The starting design was a nanobody aimed at an FAD-dependent oxidoreductase from Bacillaceae, and it sat with its CDR2 against one patch of the target and its CDR3 reaching toward the target's C-terminal tail. All structures and outcomes here were predicted by computer, and none has been tested in the laboratory.

The target's sequence was: MYDVAIIGGGPAGASAALFTSKANKKTILFDHGKSITSKAWVENHYGVDSIKGPELLKKGQEQAEKFGTEIVNDEVMEIKDSGGVYTLTTSESSFNAEHIIFATGMSVKLADQFGLSIKDGIEPRVSKIIETDANGHTDMPKVWAAGTVAGVSVHTIITSGDGAKVAIHVVSELNGKRYVDHDILT

The nanobody began as: QVQLVESGGGLVQAGGSLRLSCGASGTIYRIGNMGWYRQASGKQRELVASINTFGTAYYADSVKGRFTISRDNAKNTVYLQMNSLKPEDTAVYYCKAMDQGEEFNLIYWGQGTQVTVSS

We count residues straight along each chain, without an antibody numbering scheme. On the target, the first patch comprised two helix ends and the loops after them, Lys22 to Lys26 and Glu65 to Gly68. There the binder's Phe54 lay across Asn24, Lys25 and Lys26, its Tyr58 rested against Glu65 and Lys66, and its Ser50 hydrogen-bonded to the backbone of Lys66. In CDR3, Gln100 bonded to the backbone of the target's Lys22, while Phe104 through Ile107 followed the tail, from Asp181 to Thr186. Every edit was made to the binder and judged against the running best, initially this design.

We begin in CDR2 with Thr56 to Asn, which the calculation neither favored nor disfavored. Threonine had rested against the target's Gly68. Asparagine kept that contact, added a hydrogen bond to the Gly68 backbone and reached Glu70. An exposed hydrogen bond often only replaces one made to water, which may be why the starting design stayed in place.

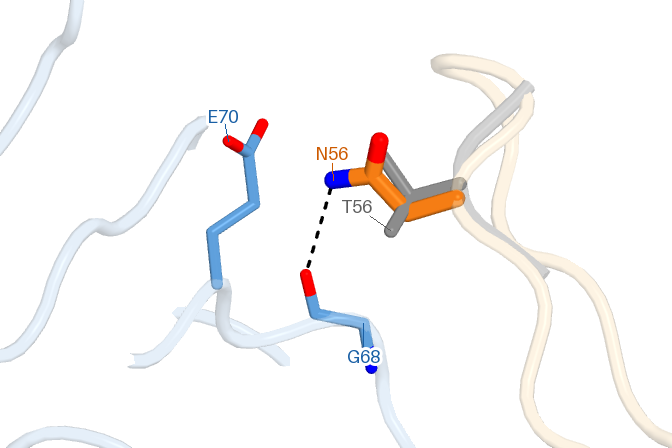
Thr56 to Asn beside the target's Gly68 and Glu70, with the old side chain in gray, the new one in orange and target residues in blue. The close-ups each come from a single predicted structure, whose polar contacts are dashed; the text follows the consensus of the predictions, so the two can differ.

Nearby, Tyr58 to Arg was far inferior by the score. The tyrosine ring had lain against the target's Glu65 and Lys66, but with arginine the complex could not be placed reliably, leaving no new contacts to read. A plausible inference is that this spot wanted a broad aromatic face, and that a positive charge sat badly beside the lysine.

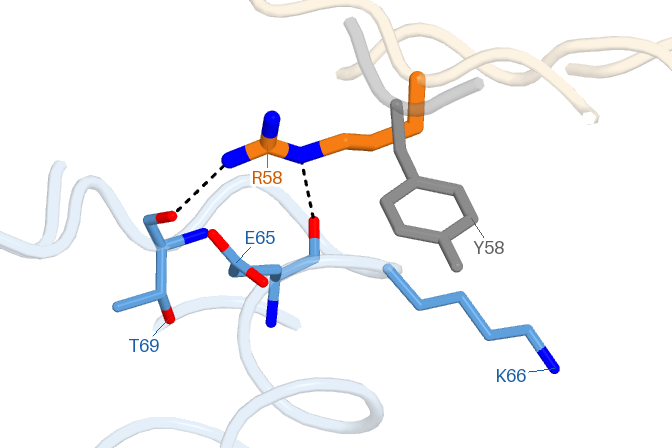
Tyr58 to Arg, shown with the target's Glu65, Lys66 and Thr69.

In CDR1, Tyr29 to Trp left the score essentially level. Tyrosine had only grazed the target's Lys177, and tryptophan found no lasting partner. At the fringe of the interface, a larger ring apparently had little to offer.

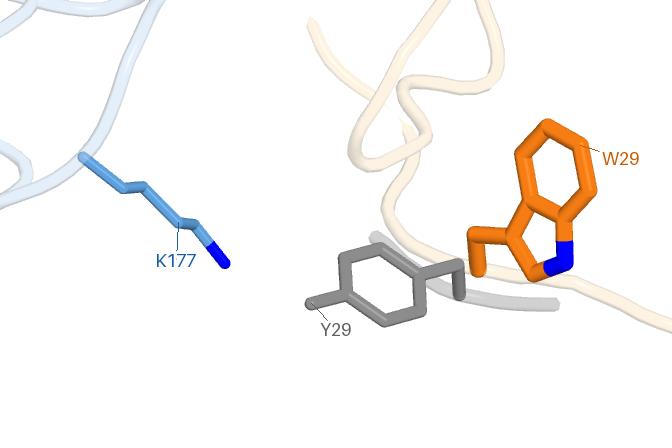
Tyr29 to Trp and the target's Lys177.

The next variant combined Gln100 to Ala with Ile107 to Val, and the calculation disfavored it. Alanine could not make glutamine's hydrogen bond to the backbone of the target's Lys22 and fell out of contact. Valine stayed against Asp183, kept the bond to Thr186 and added backbone pairing with Ile184 and Thr186. The lost glutamine bond was the likelier cause, although neither edit was tried separately.

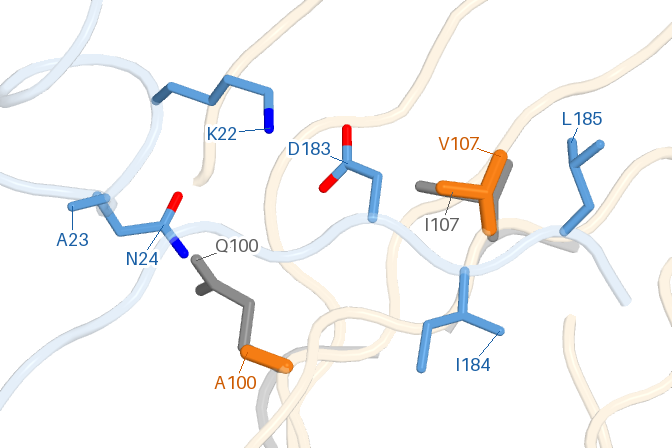
Gln100 to Ala and Ile107 to Val, with the target's Lys22 to Asn24 and Asp183 to Leu185.

Ser50 to Trp together with Phe54 to Glu was strongly disfavored. Serine's bond to the target's Lys66 backbone and phenylalanine's cover over Asn24 to Lys26 gave way to an arrangement too uncertain to interpret. One edit put bulk in place of a small hydroxyl, and the other put charge in place of a greasy ring. Either could have been responsible.

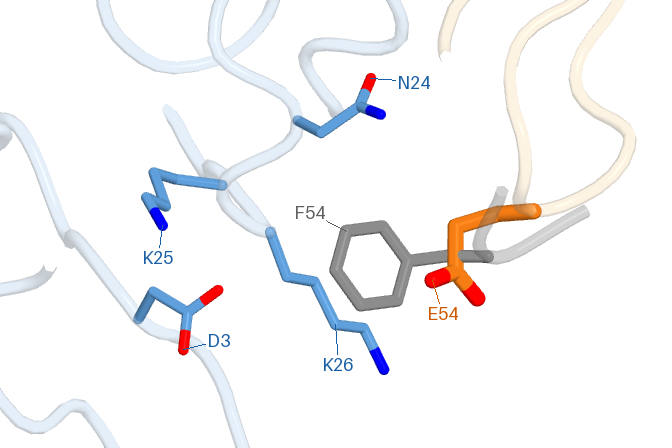
Phe54 to Glu among the target's Asp3, Asn24, Lys25 and Lys26.

Back at the tail, Asn105 to Thr with Ile107 to Glu proved inferior by the score. Asparagine had hydrogen-bonded to the target's Asp181 and Asp183 while its backbone paired with His182 and Ile184. The shorter threonine retained only the pairing with His182. Glutamate lost isoleucine's hold on Asp183 and merely brushed Thr186. Removing a hydrogen-bond donor and adding a negative charge both seem ill suited to an acidic loop, though their shares could not be separated.

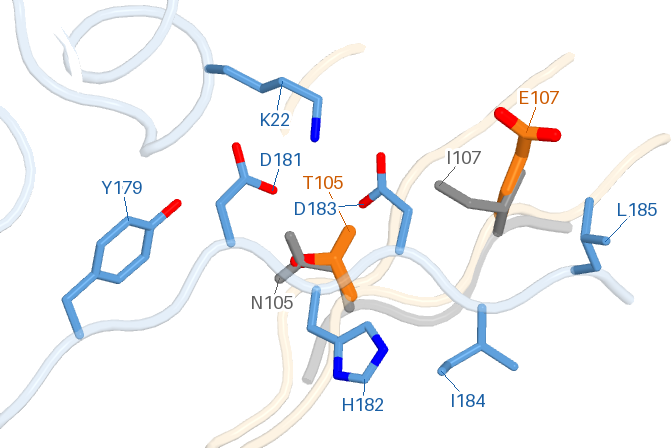
Asn105 to Thr and Ile107 to Glu, with target residues including Asp181, His182, Asp183 and Ile184.

The calculation was indifferent to Thr53 to Arg paired with Leu106 to Gln. Arginine settled against the target's Asn24, which threonine had scarcely reached, while glutamine loosened the contact leucine had made with Ile184. A small gain may have offset a small loss, or neither may have mattered much.

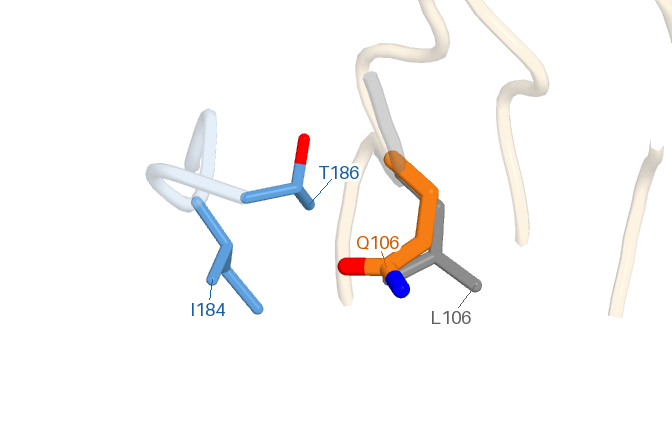
Leu106 to Gln near the target's Ile184 and Thr186.

Phe104 to Leu was likewise about even by the score. Leucine leaned on the target's His182 and Ile184 just as phenylalanine had, suggesting that a hydrophobic side chain sufficed here without being aromatic.

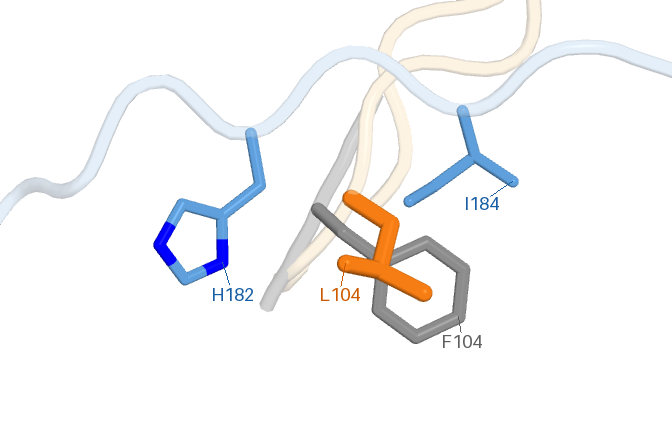
Phe104 to Leu against the target's His182 and Ile184.

Then came Ile107 to His, and the calculation favored it. Histidine preserved both the contact with the target's Asp183 and the backbone bond to Thr186, and it added a hydrogen bond to Asp183. Its ring can donate to a carboxylate, which isoleucine, valine and glutamate ordinarily cannot, and that probably explains the gain. This variant became the running best, and His107 was carried forward.

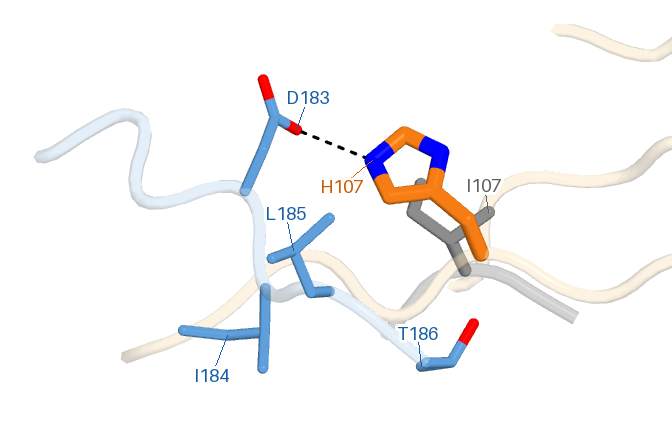
Ile107 to His alongside the target's Asp183, Ile184, Leu185 and Thr186.

On that background, Phe54 to Ile was inferior by a wide margin in the score. Phenylalanine had spanned the target's Asn24, Lys25 and Lys26, whereas isoleucine reached only Lys26. Because this edit came alone, it showed that hydrophobicity was not enough. The loop seemed to need the reach and flatness of a ring.

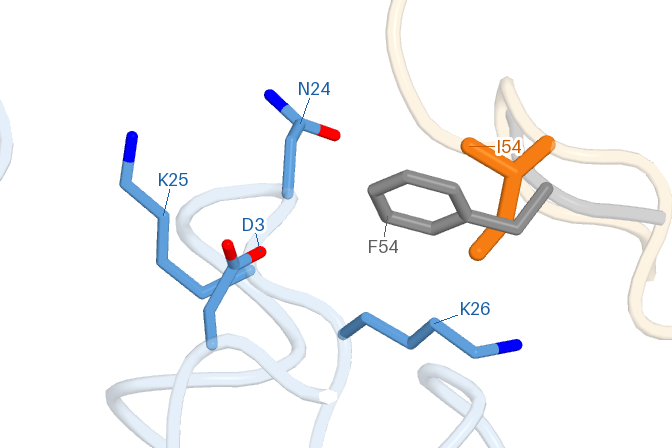
Phe54 to Ile, shown with the target's Asp3 and Asn24 to Lys26.

A variant with Asn52 to Thr and Leu106 to Phe was disfavored by the calculation. Both asparagine and threonine only skimmed the target's Phe67 and Gly68. Leucine by now had just a faint contact with Ile184, and phenylalanine lost even that. Such small differences do not explain the decline.

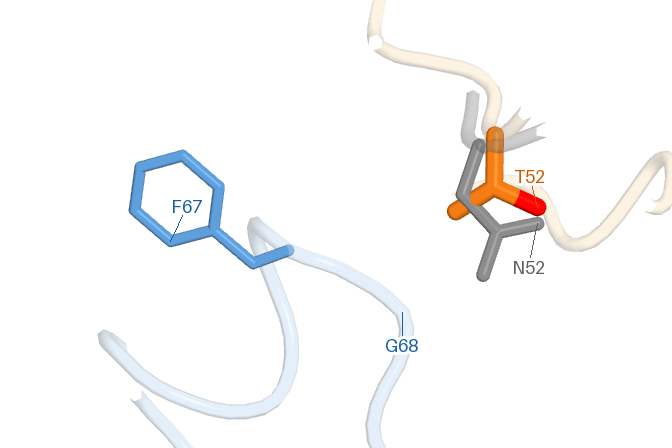
Asn52 to Thr near the target's Phe67 and Gly68.

Ser50 to Trp, this time with Thr53 to Lys, came out far inferior by the score. Tryptophan pressed against the target's Lys66 without serine's backbone hydrogen bond, and the binder's Asn33 lost its contact with Phe67. Lysine lay against Asn24, much as arginine had without evident harm. Suspicion therefore fell on the tryptophan, whose bulk may have pried the surfaces apart.

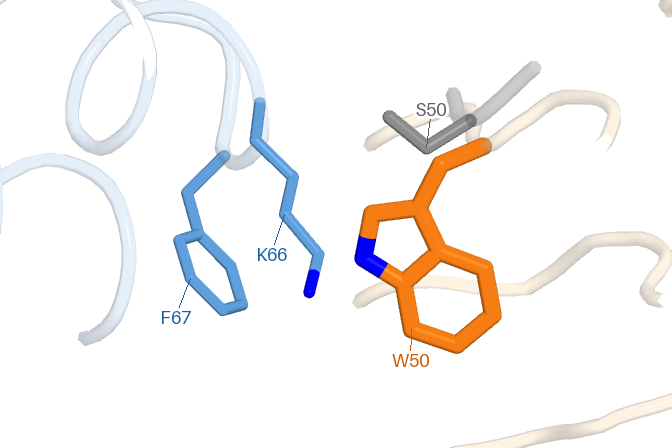
Ser50 to Trp beside the target's Lys66 and Phe67.

Thr56 to Asn, now joined by Tyr58 to Trp, was superior by the score. Tryptophan kept tyrosine's contacts with the target's Glu65 and Lys66 and extended along the helix to Glu62. Asparagine, beyond touching Gly68 as threonine had, hydrogen-bonded to its backbone and to Glu70, and the binder's Asn52 also closed in on Gly68. Since Asn56 alone had made no difference earlier, the wider ring or the combination was the probable source of the gain. Both edits entered the running best.

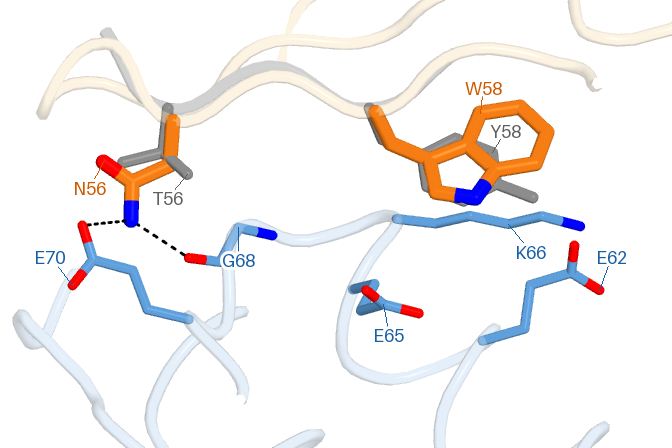
Thr56 to Asn and Tyr58 to Trp, with the target's Glu62, Glu65, Lys66, Gly68 and Glu70.

Returning to CDR1, we had Gly32 to Val with Asn33 to Ile, a pair the calculation favored. Valine rested against the target's Asn24, which glycine had hardly met. Isoleucine gave up a hydrogen bond that asparagine had been making to the Lys66 backbone, but stayed against Phe67, a natural partner for a hydrophobic side chain. Meanwhile the binder's Thr53 gained a hydrogen bond to Asn24 as Gln100 lost one. Snugger nonpolar contact may have outweighed the polar losses, though neither edit could be credited alone. Both were kept in the running best.

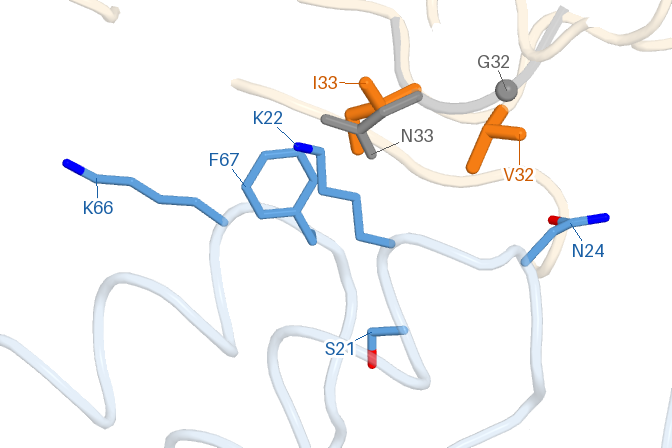
Gly32 to Val and Asn33 to Ile, with the target's Ser21, Lys22, Asn24, Lys66 and Phe67.

With Ser50 to Asp and Phe104 to Trp, the design was inferior by the score. Tryptophan met the target's His182 and Ile184 as phenylalanine had. Aspartate, however, lost the bond to the Lys66 backbone and was left nearly out of contact. If serine was donating to a backbone carbonyl, a carboxylate could not stand in for it, making this the more suspect edit. Neither was kept.

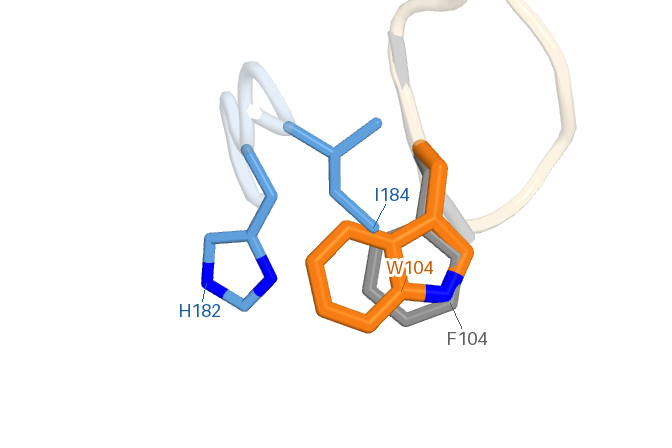
Phe104 to Trp against the target's His182 and Ile184.

The best design overall thus carried Val32, Ile33, Asn56, Trp58 and His107. It was far superior to the start by the score, and its interface was predicted with confidence.

Its sequence was: QVQLVESGGGLVQAGGSLRLSCGASGTIYRIVIMGWYRQASGKQRELVASINTFGNAWYADSVKGRFTISRDNAKNTVYLQMNSLKPEDTAVYYCKAMDQGEEFNLHYWGQGTQVTVSS

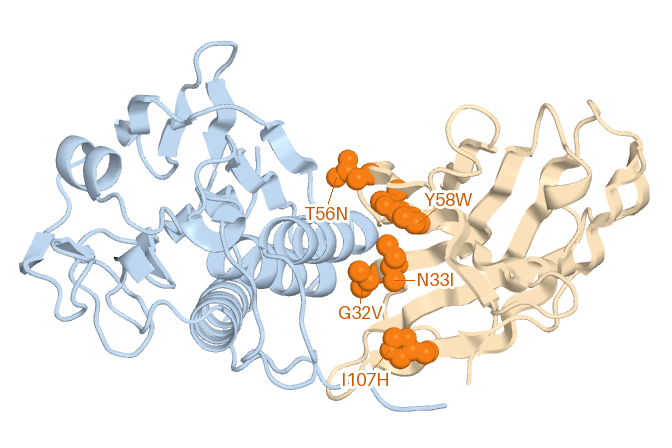
The whole final complex, with the target in pale blue, the binder in pale orange and side chains that differ from the start as orange spheres.

So what did this target want? The predictions favored aromatic rings at binder positions 54 and 58, with phenylalanine over the target's Asn24 to Lys26 and tryptophan along Glu62, Glu65 and Lys66. They favored a small hydrogen-bond donor, serine, at 50 for the Lys66 backbone, and Asn56 beside Gly68 in company with Trp58. In CDR1, they preferred the branched hydrophobic pair Val32 and Ile33 against Asn24 and Phe67. In CDR3, they favored donors, with Gln100 for the Lys22 backbone and Asn105 and His107 for the tail's aspartates, while position 104 accepted either phenylalanine or leucine.

The clearest things to avoid, by these predictions, were isoleucine at 54 and arginine at 58. On the weaker evidence of paired edits, they also argued against bulk at 50, acidic side chains at 50, 54 or 107, and shortening Gln100 or Asn105.